Antibody mutations against PurS

Target sequence: MRAHVYVTLKPGLLDAQGKTIKSALESLGFKGVKEVRVGKYLELDLNHGGTKAAKRDVARMCQKLLANPVVETYQIAIDQR

Starting antibody variable domains: VH: QVQLVQSGAEVKKPGSSVKVSCKASGGSIRNKVISWVRQAPGQGLEWMGWIVLLLRKTNYAQKFQGRVIITADESSNTAYMELNSLKSEDTAVYYCAKGMSDDDDDPNVVEFGALDIWGQGTMVTVSS VL: DIVLTQTPLSLPVSLGDQASISCRSSQSLVGSNGNSSLHWYLQKPGQSPKLLIYKASDRASGVPDRFSGSGSGTDFTLKISRVEAEDLGVYFCSQMTLGEPTTFGAGTKLELK

Predicted structure:
């Protein structure tokens, strides 16, 4: 079982890294960039016996470690393969 | 329980486009895999692509890349499949289908797996 | 793409017979937890497909226990212990993962002799 975890800053929060990247892209001549948001992507290979338990555990991993719940959101895709 | 209701049958000329809708009720499609699958008369099932709004991702079968556009609108809880440059070989029943999820539906989690709920199908006939 | 090969393509039966349908995958479908991402659907005449079996062996809600799925890795089997009239139609195996195009077997038509 594989879990795909996407972690980004909550909407409306300042993304200083994203703003820096946007400015750099504009200075390189790329126009039309409205916003840059930077995040994390993690692939987890899991030895779970059940999908329900795996989903719960990955959500807990995000809440405890993989995301900062104060400033970040996460999305989880579970691939049953 | 989620239900999927598709738009009605269409008759199209070669070279035109069709857009089939798939409205969900009984649950949000935001964190569900919505797949489009077609079936030509007397033939098997052929996957066209999927959309996951939660991830802002689509995936298309190579055969349809460049001709198919799959979209969805969270506010209307409706997915759409548009197929362009229609040919007679595109005559088929078009299905939308929802990937299954368990009973503790976490809105931040989408699950890739079996298609547990299917729409009624939309017949698209392409004739010259 | 992952190719799913179903055999037989047509399976004539009498009511009350046991039926067995095979699906072979060109690649292993087993995940790290031992589960297989192989699913079975039944399409009755004039109807949409319906999920019968998911993850090789789990019955969907409302599916009678005369249906059973087995297999792991590349070789999978759907069995019907006693065929009833409502079981007639076309059976499809399928796989679906995030990293691969979804594919279906060609179908097995279960029909009366």
């Amino acid at each position: 079982m594989r879990a795909h975890v996407y972690v980004t800053l909550k909407p409306g929060l300042l993304d200083a890294q994203g703003k820096t990247i946007k400015s750099a892209l504009e200075s390189l001549g790329f126009k039309g960039v409205k916003e840059v948001r930077v995040g994390k992507y993690l692939e987890l290979d899991l030895n779970h016996g059940g999908t329900k338990a795996a989903k719960r555990d990955v959500a807990r991993m995000c809440q405890k470690l993989l995301a900062n719940p104060v400033v970040e959101t996460y999305q989880i895709a579970i691939d049953q393969r | 329980q989620v239900q999927l209701v598709q738009s009605g049958a269409e008759v199209k000329k070669p070279g035109s486009s069709v857009k089939v809708s798939c409205k969900a009720s009984g649950g949000s499609i935001r964190n569900k895999v919505i797949s489009w699958v077609r079936q030509a008369p007397g033939q098997g099932l052929e996957w066209m692509g999927w959309i996951v709004l939660l991830l802002r991702k689509t995936n298309y079968a190579q055969k349809f890349q460049g001709r198919v556009i799959i979209t969805a609108d969270e506010s209307s809880n409706t997915a759409y499949m548009e197929l362009n440059s229609l040919k007679s070989e595109d005559t088929a029943v078009y299905y939308c289908a929802k990937g299954m999820s368990d009973d503790d539906d976490d809105p931040n989690v989408v699950e890739f797996g079996a298609l547990d709920i299917w729409g009624q199908g939309t017949m698209v006939t392409v004739s010259s | 793409d992952i190719v799913l090969t179903q055999t037989p393509l047509s399976l004539p039966v009498s009511l009350g017979d046991q039926a067995s349908i095979s699906c072979r995958s060109s690649q292993s479908l087993v995940g790290s937890n031992g589960n297989s991402s192989l699913h079975w659907y039944l399409q009755k005449p004039g109807q949409s497909p319906k999920l019968l079996i998911y993850k090789a062996s789990d019955r969907a809600s409302g599916v009678p226990d005369r249906f059973s799925g087995s297999g792991s890795g590349t070789d999978f089997t759907l069995k019907i212990s006693r065929v009833e009239a409502e079981d007639l139609g076309v059976y499809f195996c399928s796989q679906m993962t995030l990293g691969e195009p979804t594919t279906f077997g060609a179908g097995t038509k279960l029909e009366l002799k």

The target is PurS, a subunit of phosphoribosylformylglycinamidine synthase, from an unclassified Candidatus Omnitrophota organism. Residues are numbered sequentially along each chain, without an antibody numbering scheme.

The site combines the target's strand from Tyr74 to Asp79, a helix bearing Lys52 and Lys55, and neighboring strands and loops. The heavy-chain CDR3 pairs backbone to backbone with target Ile76 and Ile78, while light-chain loops reach target Met1, His4 and Arg81.

All structures and binding changes here are computed, and none is measured in the lab. Each step is compared with the parent sequence, the best design up to that point.

Step 1. What happens when light-chain valine 30 goes to leucine and light-chain threonine 97 to serine? Val30 has no stable target contact, and Thr97 rests against target Arg81. Result: Predicted affinity is higher, and both mutations enter the parent sequence. Leu30 stays off the target, Ser97 only grazes target Asp79 and Arg81, and heavy-chain Phe112 gains packing on Asp79. The loops may settle more comfortably, but neither mutation can be credited alone.

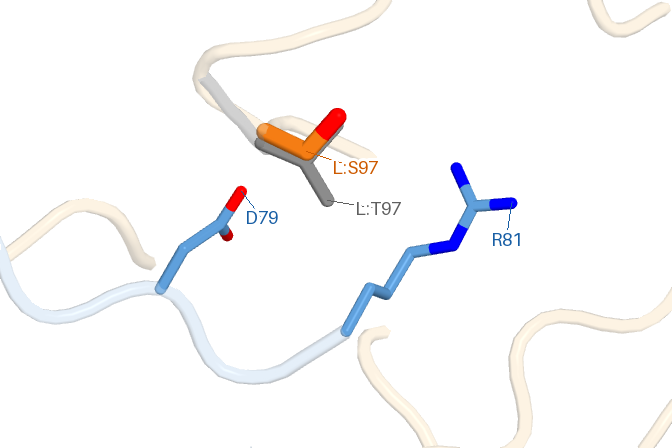
Light-chain threonine 97 to serine near target Asp79 and Arg81, with the old side chain gray, the new one orange and target residues blue. The close-ups each come from a single predicted structure, whose polar contacts are dashed; the text counts only contacts that most of the models share.

Step 2. How does the antibody fare with heavy-chain leucine 54 to proline plus light-chain asparagine 33 to aspartate? Leu54 lies against target Gln75, while Asn33 touches target Met1 and Asn47 and hydrogen-bonds to the His48 backbone. Result: The pair greatly underperforms in silico, and no reliable bound arrangement emerges. Proline could distort its loop, and aspartate lacks asparagine's hydrogen-bond donor. Either or both may be responsible.

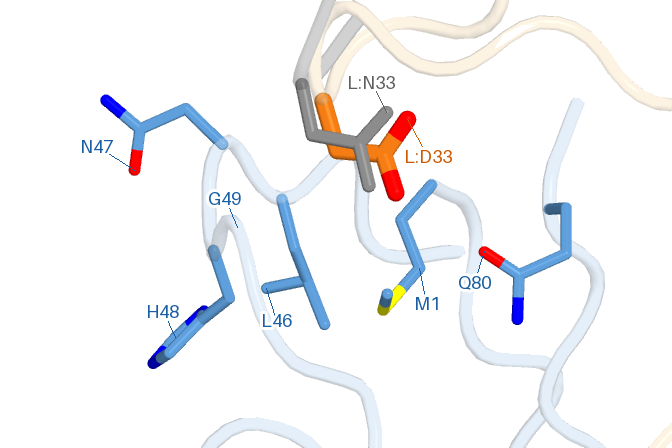
Light-chain asparagine 33 to aspartate, overlaid on the parent's pose near target Met1, Asn47 and His48.

Step 3. What does light-chain glycine 31 to glutamine do? The glycine only brushes target Met1, Gln80 and Arg81. Result: The modelled interface deteriorates. Gln31 packs against Gln80 and Arg81 and hydrogen-bonds to their backbones, but packing disappears elsewhere, including heavy-chain Phe112 on target Asp79 and light-chain Asn33 on target Met1. Making room for a side chain here may displace the surrounding loops.

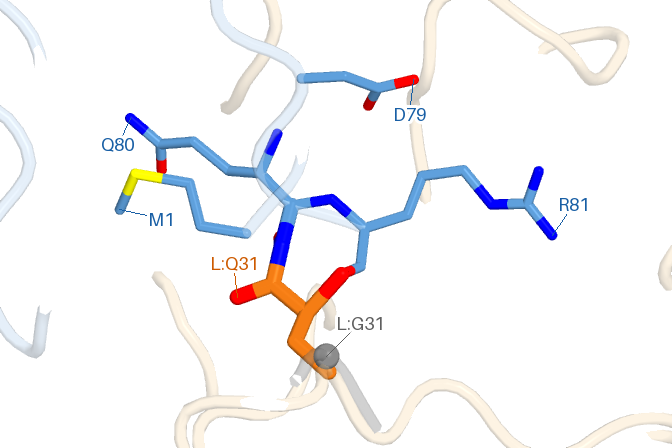
Light-chain glycine 31 to glutamine beside target Met1, Gln80 and Arg81.

Step 4. What follows from heavy-chain phenylalanine 112 to tryptophan? Phe112 sits against target Ala77 and Asp79 and shares a backbone hydrogen bond with Ile78. Result: Predicted affinity is much lower. Trp112 keeps the backbone bond but loses the packing, and light-chain Ser32 and Asn33 lose their hydrogen bonds to target Leu46 and His48. The larger ring probably fits poorly and shifts the light chain.

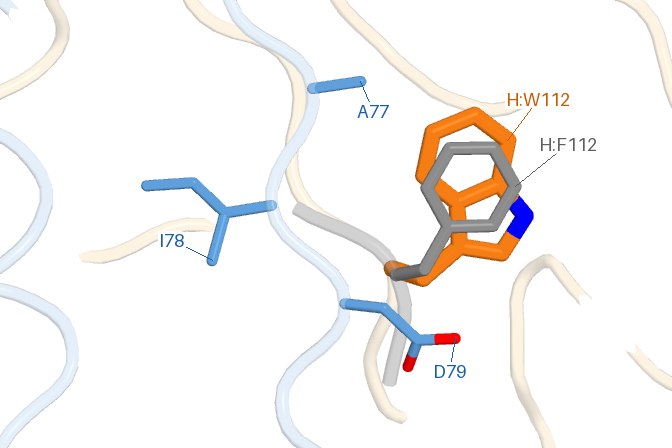
Heavy-chain phenylalanine 112 to tryptophan at target Ala77, Ile78 and Asp79.

Step 5. How does heavy-chain glutamate 111 to phenylalanine compare with the parent? Glu111 touches target Thr51 and Lys55, forming a salt bridge with the lysine. Result: The mutation is predicted to impair binding. Phe111 packs against both residues and reaches target Ile78, while heavy-chain Asp104 picks up a salt bridge to Lys55. These gains apparently cannot replace a well-placed negative charge.

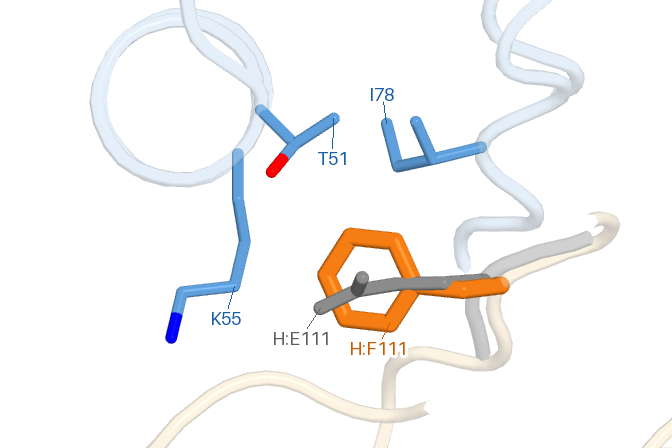
Heavy-chain glutamate 111 to phenylalanine among target Thr51, Lys55 and Ile78.

Step 6. What comes of light-chain leucine 98 to glutamine? Leu98 leans on target His4, and its backbone hydrogen-bonds to target Asp79. Result: This variant falls far below the parent in silico, with no dependable docking. Glutamine is similar in size but polar, which suggests that this patch of the target's sheet prefers a hydrophobic partner.

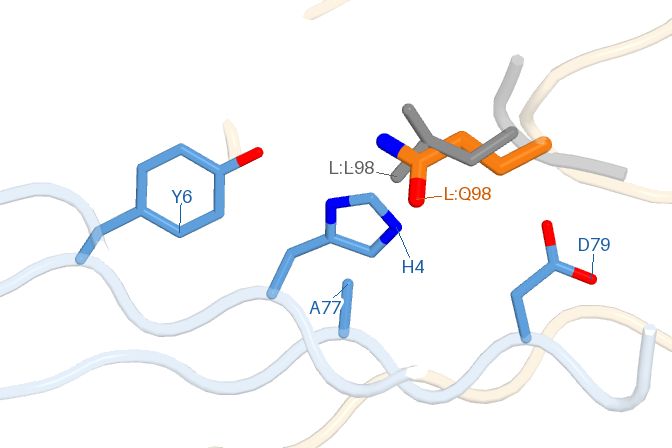
Light-chain leucine 98 to glutamine near target His4, Tyr6, Ala77 and Asp79.

Step 7. What is the effect of heavy-chain aspartate 104 to glutamate? Asp104 packs and forms a salt bridge with target Lys52, and its backbone hydrogen-bonds to Lys55. Result: Predicted affinity is essentially unchanged, so the parent keeps aspartate. Glu104 pairs with target Arg56 instead, while heavy-chain Asp103 takes over the bridge to Lys52. This acidic loop seems able to trade partners along the basic helix.

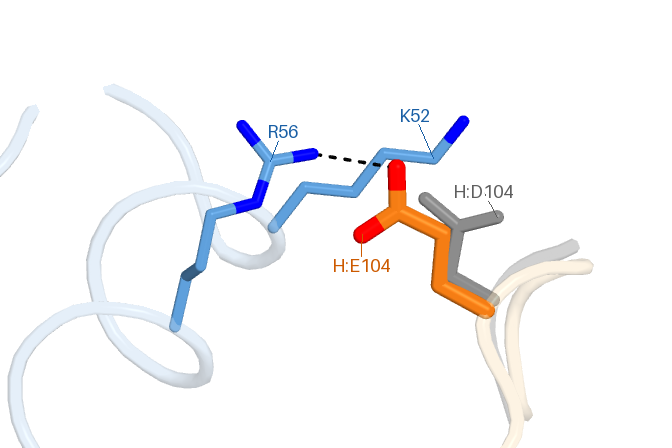
Heavy-chain aspartate 104 to glutamate with target Lys52 and Arg56.

Step 8. How does heavy-chain aspartate 102 to tyrosine turn out? Asp102 lies against target Lys55 and forms a salt bridge with it. Result: The variant underperforms in silico. Tyr102 rests on target Thr51 and Gln80, leaving Lys55 behind. As at heavy-chain 111, aromatic packing appears a poor exchange for a charge pair.

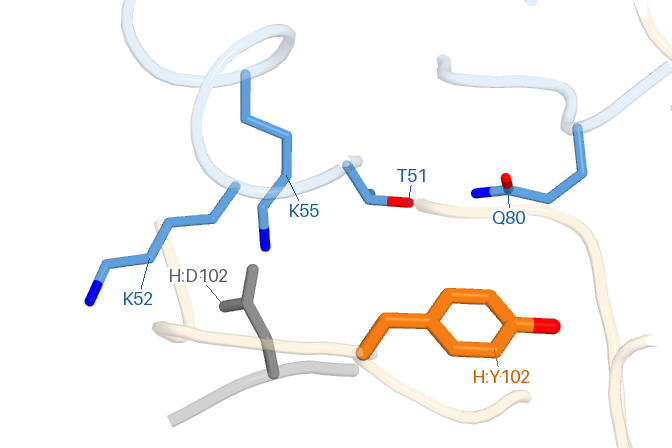
Heavy-chain aspartate 102 to tyrosine near target Thr51, Lys52, Lys55 and Gln80.

Step 9. What happens with light-chain leucine 98 to methionine? Leu98 still contacts target His4 and bonds through its backbone to target Asp79. Result: The modelled interface improves, and Met98 joins the parent sequence. The contacts are the same, so they do not explain the gain. A flexible, unbranched hydrophobic side chain may simply fit more easily.

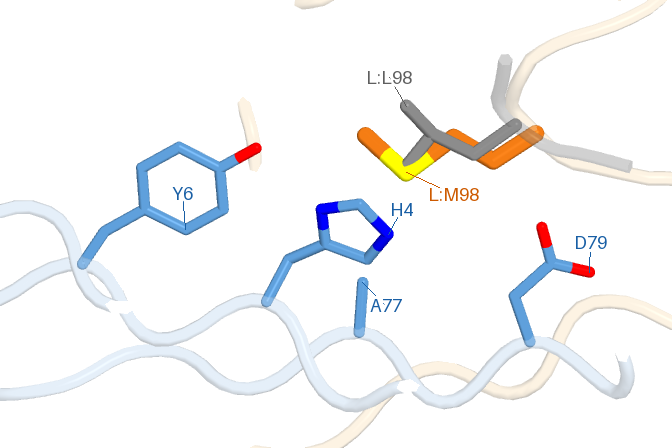
Light-chain leucine 98 to methionine beside target His4, Tyr6, Ala77 and Asp79.

Step 10. What about light-chain methionine 98 to lysine? Met98 packs against target His4 and has the backbone bond to target Asp79. Result: Lysine is predicted to impair binding severely, and the complex has no trustworthy pose. Although lysine is also flexible and unbranched, its charge is probably costly to bury here, even near Asp79.

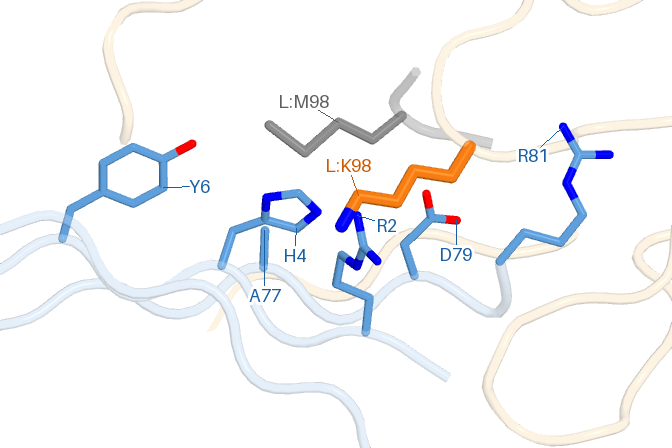
Light-chain methionine 98 to lysine, overlaid on the parent's pose near target Arg2, His4 and Asp79.

Step 11. Where does light-chain methionine 98 to phenylalanine lead? The methionine's partners remain target His4 and Asp79. Result: Predicted affinity is lower. Phe98 keeps those contacts and adds packing on target Ala77 and Asp79, but light-chain Asn33 loses target Asn47, and light-chain Asn35 loses its bond to the target Gly49 backbone. The rigid ring may nudge the light chain out of position.

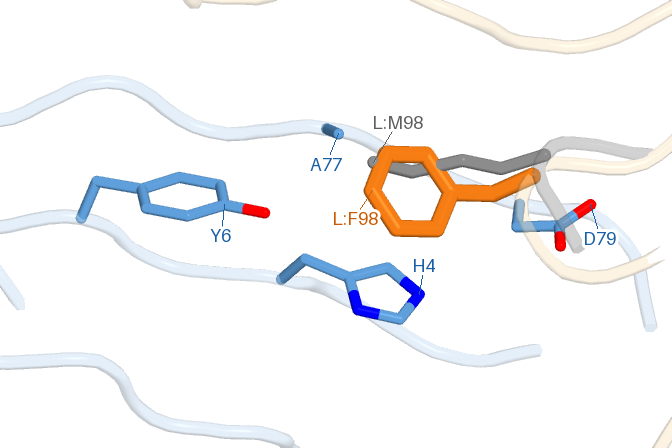
Light-chain methionine 98 to phenylalanine at target His4, Tyr6, Ala77 and Asp79.

Step 12. What does heavy-chain leucine 55 to phenylalanine bring? Leu55 rests on target Tyr6. Result: The modelled interface deteriorates sharply. Phe55 spreads across target Tyr6, Gln75 and Ala77, yet heavy-chain Asn108 comes off target Tyr74, and some light-chain packing is lost too. The extra bulk plausibly disturbs how the antibody sits on the sheet.

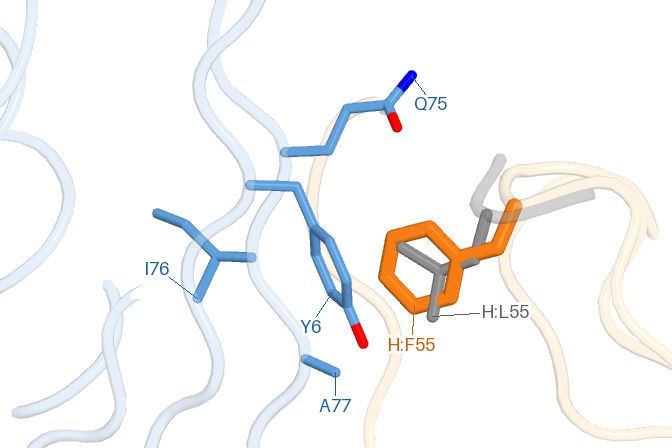
Heavy-chain leucine 55 to phenylalanine near target Tyr6, Gln75 and Ala77.

Step 13. How does light-chain glycine 99 to lysine fare? The glycine makes only glancing contact with target Asp79. Result: The variant outperforms the parent in silico, and Lys99 is carried forward. It forms a salt bridge with target Glu43, despite lying near the positive target Arg2. Light-chain Ser32 also gains a hydrogen bond to target Asp45, and contacts around target Gln80 and Arg81 rearrange. The new charge pair likely outweighs the repulsion.

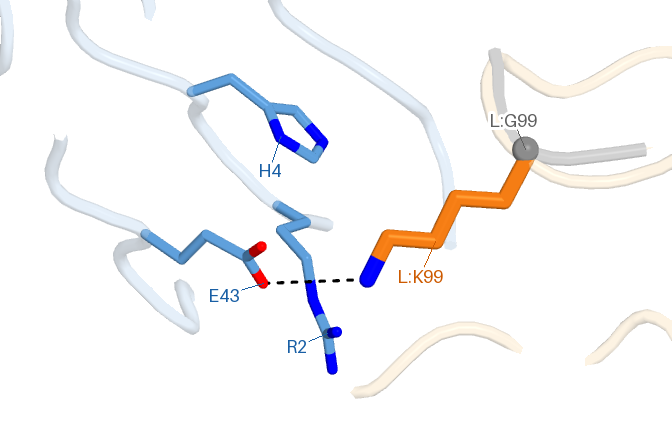
Light-chain glycine 99 to lysine with target Arg2, His4 and Glu43.

Step 14. What is the outcome of heavy-chain methionine 100 to leucine? Met100 has no lasting contact with the target. Result: The mutation is predicted to improve binding and becomes part of the parent sequence. Leu100 also stays off the target, but heavy-chain Asp105 now packs and forms a salt bridge with target Lys55, and heavy-chain Asp106 touches target Ala59. The effect is presumably indirect, through the shape of the CDR3 loop.

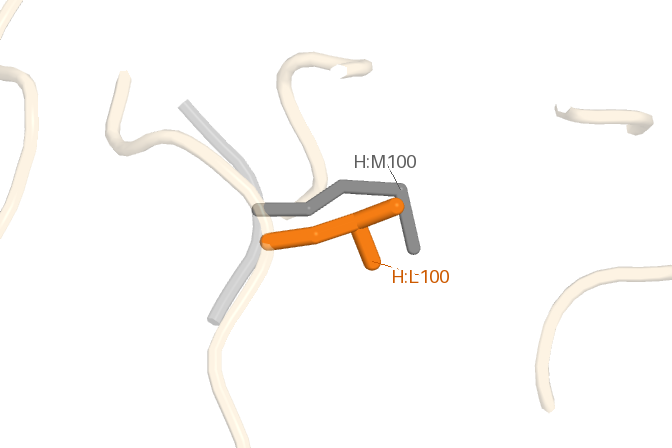
Heavy-chain methionine 100 to leucine, with no target residue close enough to draw.

Step 15. What happens when heavy-chain aspartate 102 to serine accompanies light-chain leucine 30 to tyrosine? Asp102 now rests on target Lys52 and forms a salt bridge with Lys55, while Leu30 skims target Arg81. Result: Predicted affinity is far lower. Ser102 touches both lysines without a charge to offer, and heavy-chain Asp104 and Asp105 lose their salt bridges as well. Tyr30 still only skims Arg81. A weakened charge network would agree with step 8, though the two mutations cannot be separated.

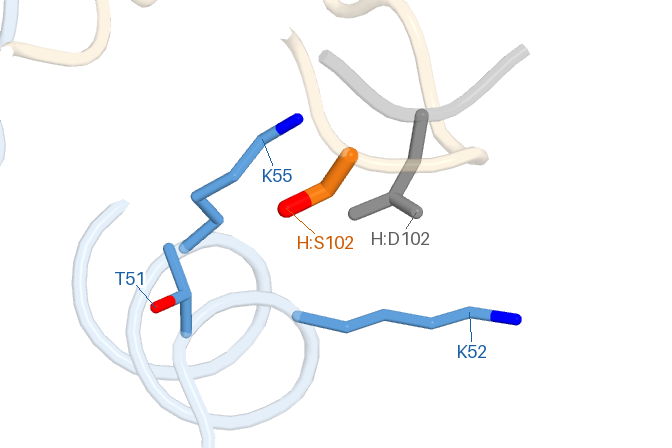
Heavy-chain aspartate 102 to serine near target Thr51, Lys52 and Lys55.

The best design is the one from step 14, carrying light-chain Leu30, Ser97, Met98 and Lys99 and heavy-chain Leu100. It far outperforms the starting antibody in silico, and its interface is modelled with confidence.

Final sequence: VH: QVQLVQSGAEVKKPGSSVKVSCKASGGSIRNKVISWVRQAPGQGLEWMGWIVLLLRKTNYAQKFQGRVIITADESSNTAYMELNSLKSEDTAVYYCAKGLSDDDDDPNVVEFGALDIWGQGTMVTVSS VL: DIVLTQTPLSLPVSLGDQASISCRSSQSLLGSNGNSSLHWYLQKPGQSPKLLIYKASDRASGVPDRFSGSGSGTDFTLKISRVEAEDLGVYFCSQMSMKEPTTFGAGTKLELK

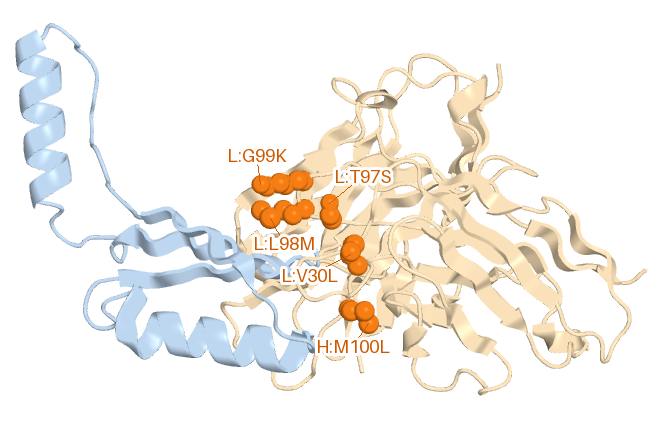
The whole final complex, with the target pale blue, the antibody pale orange and side chains that differ from the start as orange spheres.

The predictions favor a binder that pairs heavy-chain Asn108, Val110 and Phe112 with the target backbone at Ile76 and Ile78, and meets target Lys52 and Lys55 with acidic side chains, notably at heavy-chain 102 and 111. Heavy-chain 104 accepts either acid, and leucine at heavy-chain 100 appears to support the loop.

On the target's sheet, they favor hydrophobic side chains of measured size: methionine at light-chain 98, leucine at heavy-chain 55 and phenylalanine at heavy-chain 112. Lysine at light-chain 99 suits target Glu43, while light-chain Ser32, Asn33 and Asn35 supply hydrogen bonds to the target backbone.

The predictions disfavor polar or charged residues at light-chain 98, glutamine in place of light-chain Gly31, aromatics in place of the acids facing Lys55, and bulkier rings against the sheet. Added contact at one position often comes with lost contact elsewhere.